# Shaping a nanobody against an Aeromonas diguanylate cyclase

A proline sits in a loop just beyond a helix, among hydrophobic side chains and several arginines. This site belongs to our target, a sensor domain-containing diguanylate cyclase from Aeromonas.

Target sequence: MNPQGEVTWLWDRGRVVDRDADGKPLRIMGSHIDITQRKAYEQRLAERANSDALTGLLNRQGFGKAFAQQQHDGAGALLFIDLDDFKGINDQLGHACGDQVLQQMAEWLRLIMPGSALCGRYGGDEFVVHLSRGVSSHALAELADALIGRMQSYVPRPGCSQRVGLSIGIALWEGASLSFRQALEVADQAMYEAKARGKRAWHLLRV

Starting nanobody: QVQLVESGGGLVQPGRSLRLSCAASGYIFRFSYMAWYRQAPGKQRELVASIDFDDYTEYADSVKGRFTISRDNGKNTVYLQMNSLKPEDTAVYYCNVGRGEYWGQGTQVTVSS

Every structure and binding verdict here comes from computation rather than experiment. Numbering is sequential along each chain, with no antibody scheme. Residues named up to 102 are the binder's, and those from 104 onward are the target's. Each round mutates the parent sequence, the best design so far, within its binding loops, CDR1 to CDR3.

## Round 1: G98Y

Problem: Where does G98Y, in CDR3, stand against the parent sequence in predicted binding?

Solution: Far behind, so G98 stays. The glycine only grazes target R110 and L111, and with tyrosine the complex cannot be modelled reliably. There is probably no room for a ring.

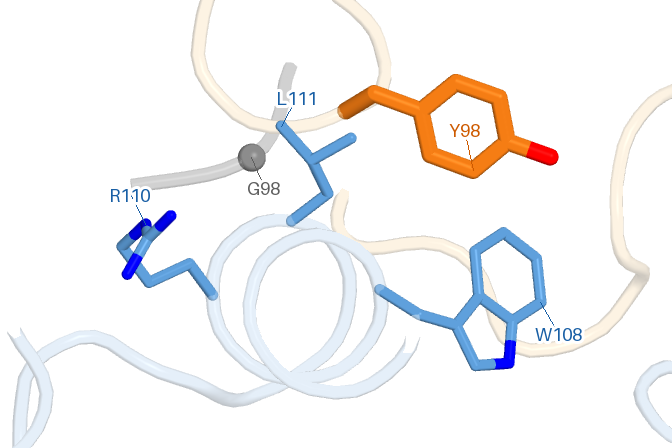
G98Y near target W108, R110 and L111, with the old side chain gray, the new one orange and target residues blue. Dashes in these pictures mark polar contacts in a single prediction; some don't hold up in repeat predictions, and the text doesn't count them.

## Round 2: D52A

Problem: Is D52A, in CDR2, predicted to improve on the parent sequence?

Solution: Yes, and it is carried forward. Aspartate rests on target P114 and forms a salt bridge with R133, whereas alanine scarcely reaches R133. These contacts do not explain the gain.

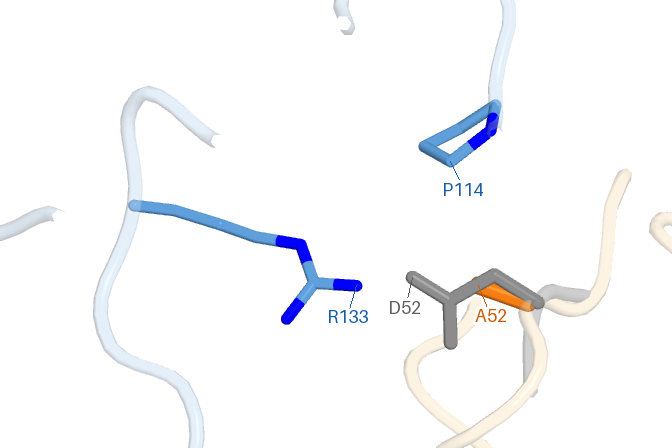
D52A beside target P114 and R133.

## Round 3: Y27D+S32M

Problem: Is Y27D+S32M, in CDR1, a gain, a loss or neutral for predicted binding?

Solution: A gain, and both mutations are kept. Position 27 goes from packing against target R150 to brushing it, while binder I28 gains a backbone hydrogen bond to that arginine. Methionine, like serine, only skims target L111 and I112. This round alone cannot assign the credit.

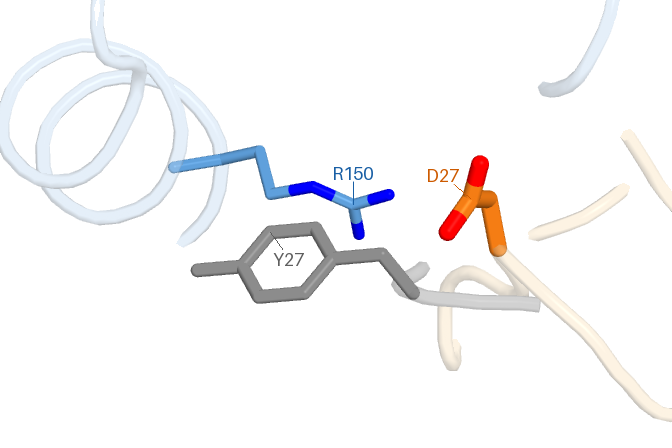
Y27D near target R150, with the old binder laid onto the new pose.

## Round 4: Y33F

Problem: Does Y33F, in CDR1, improve computed binding?

Solution: No, it is on a par, and Y33 stays. Both rings lie against target M113 and P114, and both backbones hydrogen-bond to that of L111. The hydroxyl appears dispensable.

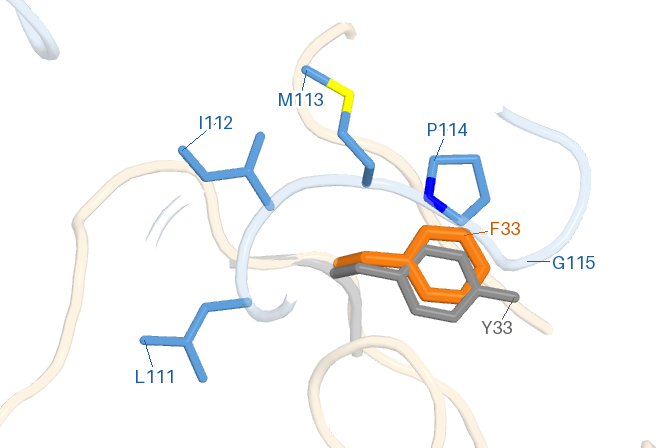
Y33F beside target L111, M113 and P114.

## Round 5: D27Q

Problem: Where does the prediction place D27Q relative to the parent sequence?

Solution: Level with it, so D27 remains. Aspartate hardly meets target R150, while glutamine packs against it and hydrogen-bonds to W108. Binder I28 and F31 gain packing, but I28 loses its hydrogen bond and F29 loses packing, so the changes may cancel.

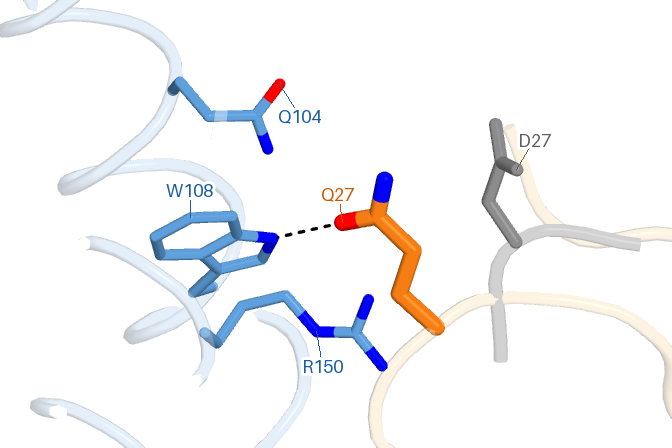
D27Q with target Q104, W108 and R150.

## Round 6: D54E

Problem: Is D54E, in CDR2, expected to be an improvement?

Solution: No, it is a predicted step backward, and D54 stays. Aspartate forms a salt bridge with target R133 and touches V135. Glutamate loses both and approaches the negatively charged E142, while binder F53 sheds some packing. The longer side chain seems to misplace the charge.

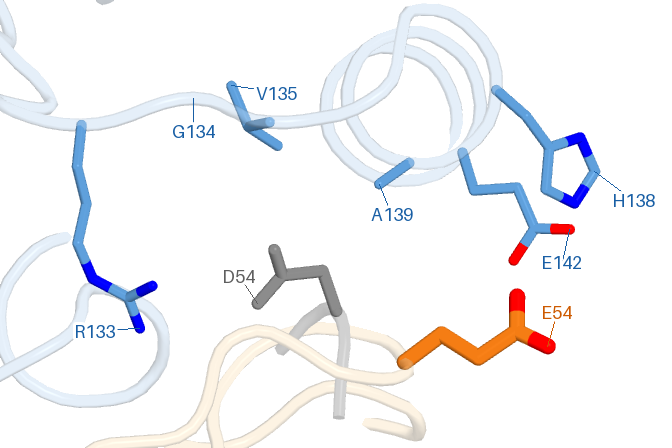
D54E among target R133, V135 and E142.

## Round 7: F53V+Y56L

Problem: Would you label F53V+Y56L, in CDR2, a predicted gain, a loss or neutral?

Solution: A loss, and neither is kept. F53 nestles among target I112, L131, V135, A139 and L143, of which valine reaches only A139 and L143. Y56 leans on target R133, whereas leucine merely grazes P114. Binder D54 also loses its salt bridge. Poorer filling of the hydrophobic pocket is a plausible cause, but the mutations are not separated here.

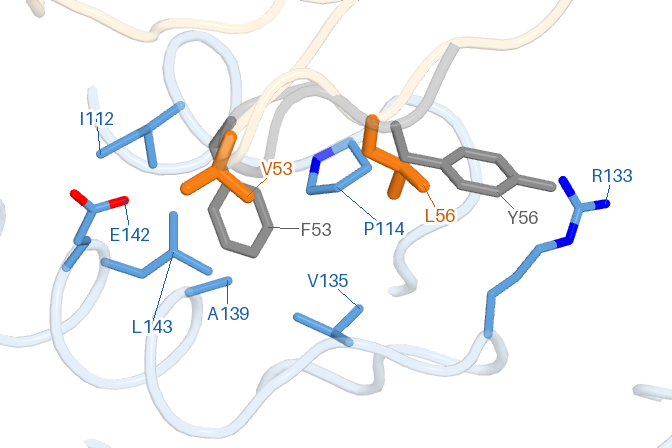
F53V+Y56L with target I112, P114, R133, V135, A139 and L143.

## Round 8: Y102F

Problem: Compared with the parent sequence, does Y102F in CDR3 have better modelled binding?

Solution: No, it is comparable, and Y102 stays. Phenylalanine keeps the packing against target L111 but cannot hydrogen-bond to E107. That bond apparently adds little, perhaps because water can replace it.

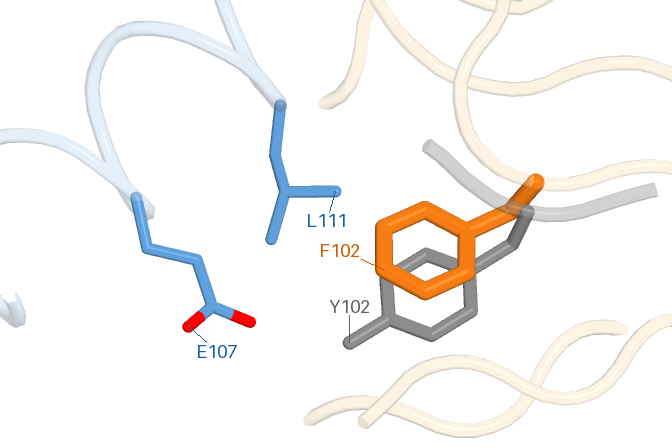
Y102F beside target E107 and L111.

## Round 9: D27Y

Problem: Where does the reversion D27Y stand in predicted binding?

Solution: Level with the parent sequence, which keeps D27. Tyrosine restores packing against target R150, while binder I28 and F29 lose their contacts with it. Since undoing Y27D costs so little, S32M probably supplies the gain in round 3, though its light contacts do not show how.

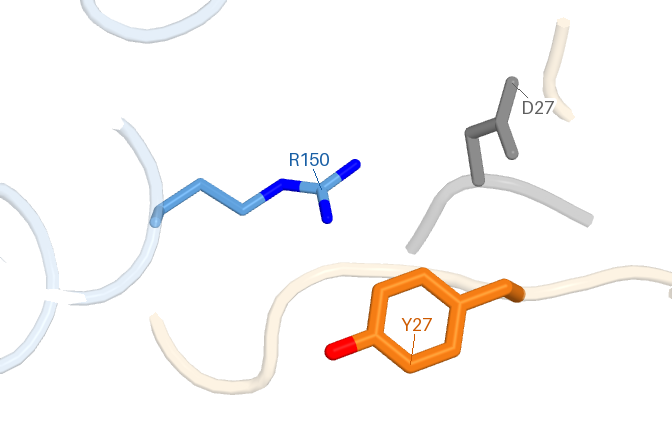
D27Y next to target R150.

## Round 10: R99M

Problem: Is R99M, in CDR3, predicted to be an improvement?

Solution: Yes, and it joins the parent sequence. Arginine touches target P114 and hydrogen-bonds to the backbones of P114 and A117. Methionine trades those bonds for packing against R110, M113, P114, A117 and C119, keeping the backbone hydrogen bond with R110. A flexible, nonpolar chain seems to suit this largely hydrophobic patch. CDR1 also adjusts, with I28 settling onto target W108 and I112 as F29 loses packing.

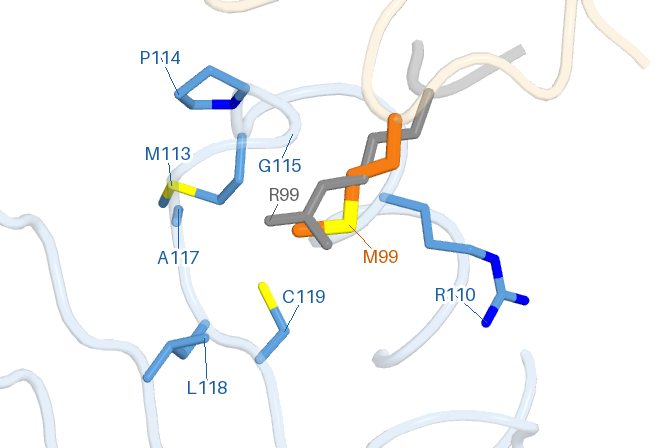
R99M among target R110, M113, P114, A117 and C119.

## Round 11: D27Y+I28P

Problem: Does D27Y+I28P, in CDR1, count as a gain, a loss or neutral for computed binding?

Solution: A loss, so both are dropped. In the current parent sequence, D27 forms a salt bridge with target R150, and I28 contacts W108, L111, I112 and R150. Tyrosine swaps the bridge for broad packing and a hydrogen bond to Q104, while proline retains only R150. Proline is a reasonable suspect, but the neutral D27Y of round 9 had no salt bridge to lose, so either mutation may contribute.

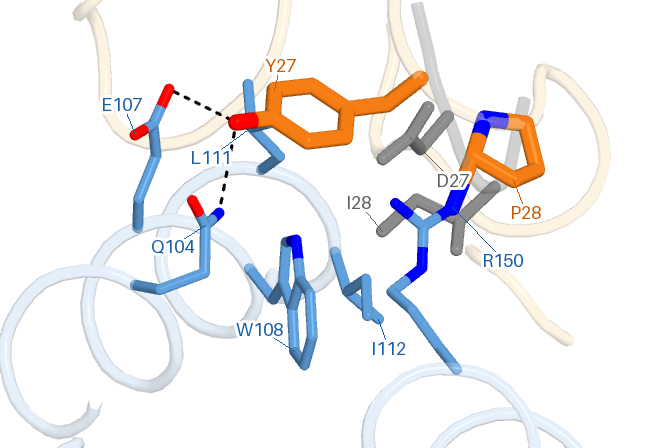
D27Y+I28P with target Q104, W108, L111, I112 and R150.

## Round 12: F53G

Problem: Does F53G, in CDR2, improve predicted binding?

Solution: No, it declines sharply, and F53 stays. The glycine variant has no trustworthy bound structure. Removing the ring presumably empties the pocket around target I112, L131 and L143, and may also loosen the loop.

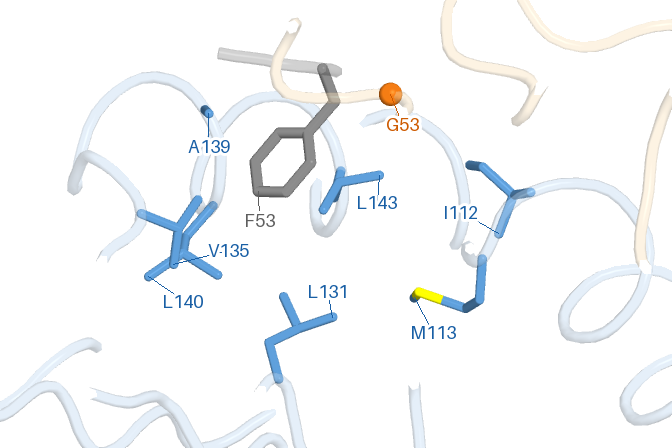
F53G amid target I112, L131, V135, A139 and L143.

## Round 13: Y56S

Problem: Where does Y56S, in CDR2, fall relative to the parent sequence in modelled binding?

Solution: About level, so Y56 remains. Tyrosine packs against target R133, and serine hydrogen-bonds to it instead. One interaction may compensate for the other.

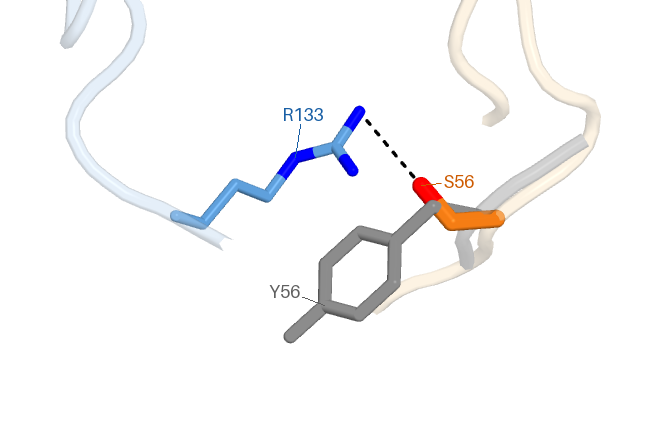
Y56S beside target R133.

## Round 14: Y33R

Problem: Is Y33R, in CDR1, an improvement in the prediction?

Solution: No, a step backward, and Y33 stays. Arginine preserves the backbone bond to target L111 and the packing against M113 and P114. However, binder M99 loses target A117 and C119, and binder V97 loses L111. Given that phenylalanine is tolerated, an aromatic ring here may support neighbouring packing.

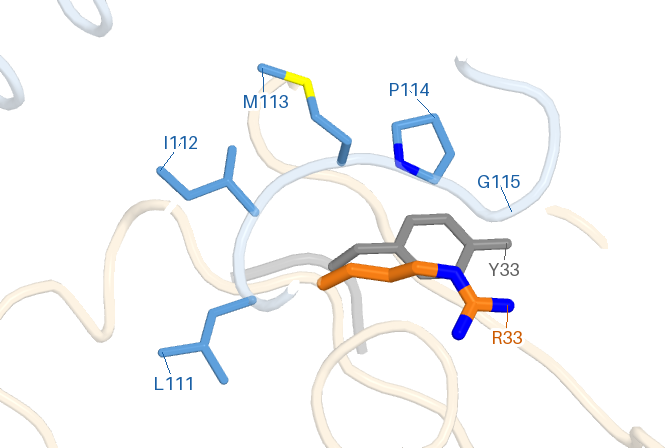
Y33R near target L111, M113 and P114.

## Round 15: G98V+E101Y

Problem: Which label fits the predicted binding of G98V+E101Y, in CDR3: gain, loss or neutral?

Solution: A large loss, and neither is retained. G98 lightly touches target R110, L111 and M113, and E101 has no consistent partner. The variant cannot be placed on the target with confidence. Crowding at position 98 would agree with round 1, although E101Y is never tested alone.

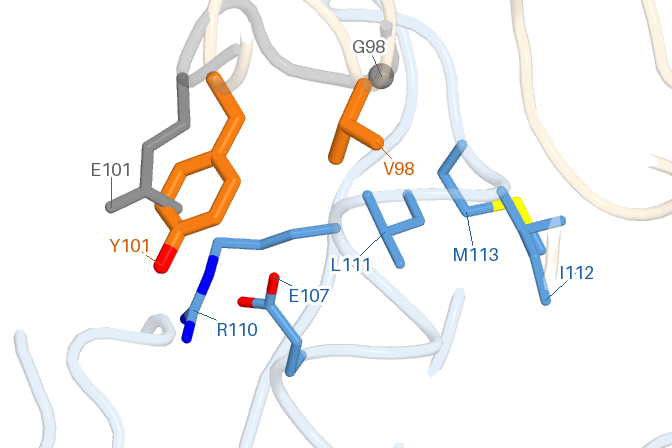
G98V+E101Y laid onto the earlier design's pose, near target E107, R110, L111 and M113.

## Round 16: D54E

Problem: With M99 now in the parent sequence, does D54E improve computed binding?

Solution: No, it falls steeply, and D54 stays. Glutamate again gives up target R133 and V135, this time hydrogen-bonding to S136 and touching A139. Binder F53 again loses target I112. The new contacts appear to be poor substitutes.

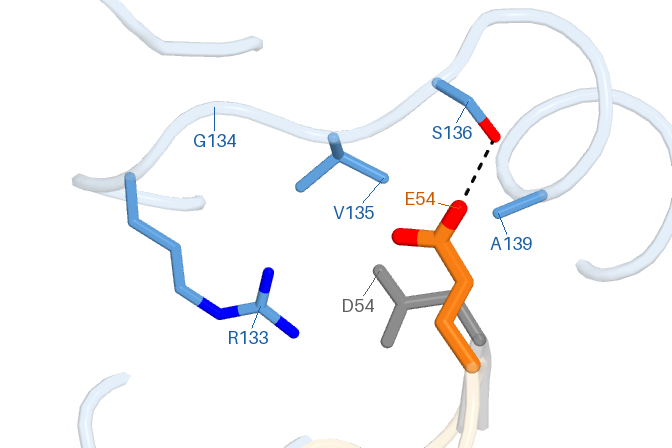
D54E with target R133, V135, S136 and A139.

## Round 17: D54G

Problem: Where does D54G stand against the parent sequence in predicted binding?

Solution: Far behind, so it is discarded. Glycine loses the salt bridge to target R133 and the packing against V135, only brushing A139, and the nanobody shifts on the target. Together with D54E, this suggests that both the charge and the short reach of aspartate matter.

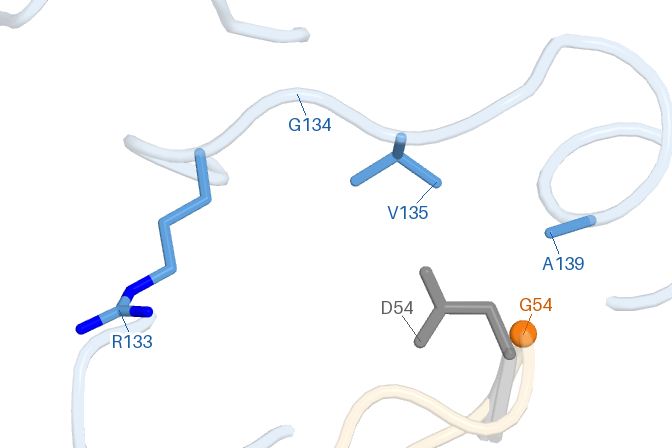
D54G near target R133, V135 and A139.

## The resulting design: Y27D+S32M+D52A+R99M

The best design is the one from round 10. It is predicted to bind far better than the starting nanobody, and its interface is modelled with confidence.

Final sequence: QVQLVESGGGLVQPGRSLRLSCAASGDIFRFMYMAWYRQAPGKQRELVASIAFDDYTEYADSVKGRFTISRDNGKNTVYLQMNSLKPEDTAVYYCNVGMGEYWGQGTQVTVSS

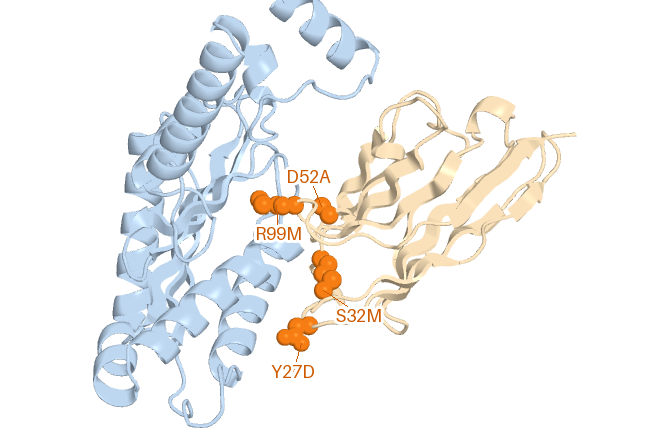
The whole final complex, with the target pale blue, the binder pale orange and the side chains of Y27D+S32M+D52A+R99M as orange spheres.

## What this target wants from a binder

The predictions favor hydrophobic packing supported by well-placed charge. On the binder, that means a large nonpolar ring at 53 for the pocket around target L131 and L143, methionine at 99 against M113, P114 and C119, and an aromatic residue at 33. The backbones of 33 and 99 hydrogen-bond to target L111 and R110, and binder I28 adds packing against W108 and I112. Position 54 calls for aspartate paired with target R133.

Alanine at 52 and probably methionine at 32 are also favored, for reasons the contacts leave open. Positions 56 and 102 tolerate the mutations tried, as does 27 before its salt bridge to target R150 forms.

The predictions argue against shrinking F53, lengthening or removing the D54 side chain, putting arginine at 33, combining tyrosine at 27 with proline at 28, and adding bulk at G98, where a residue with little contact seems to matter because it is small.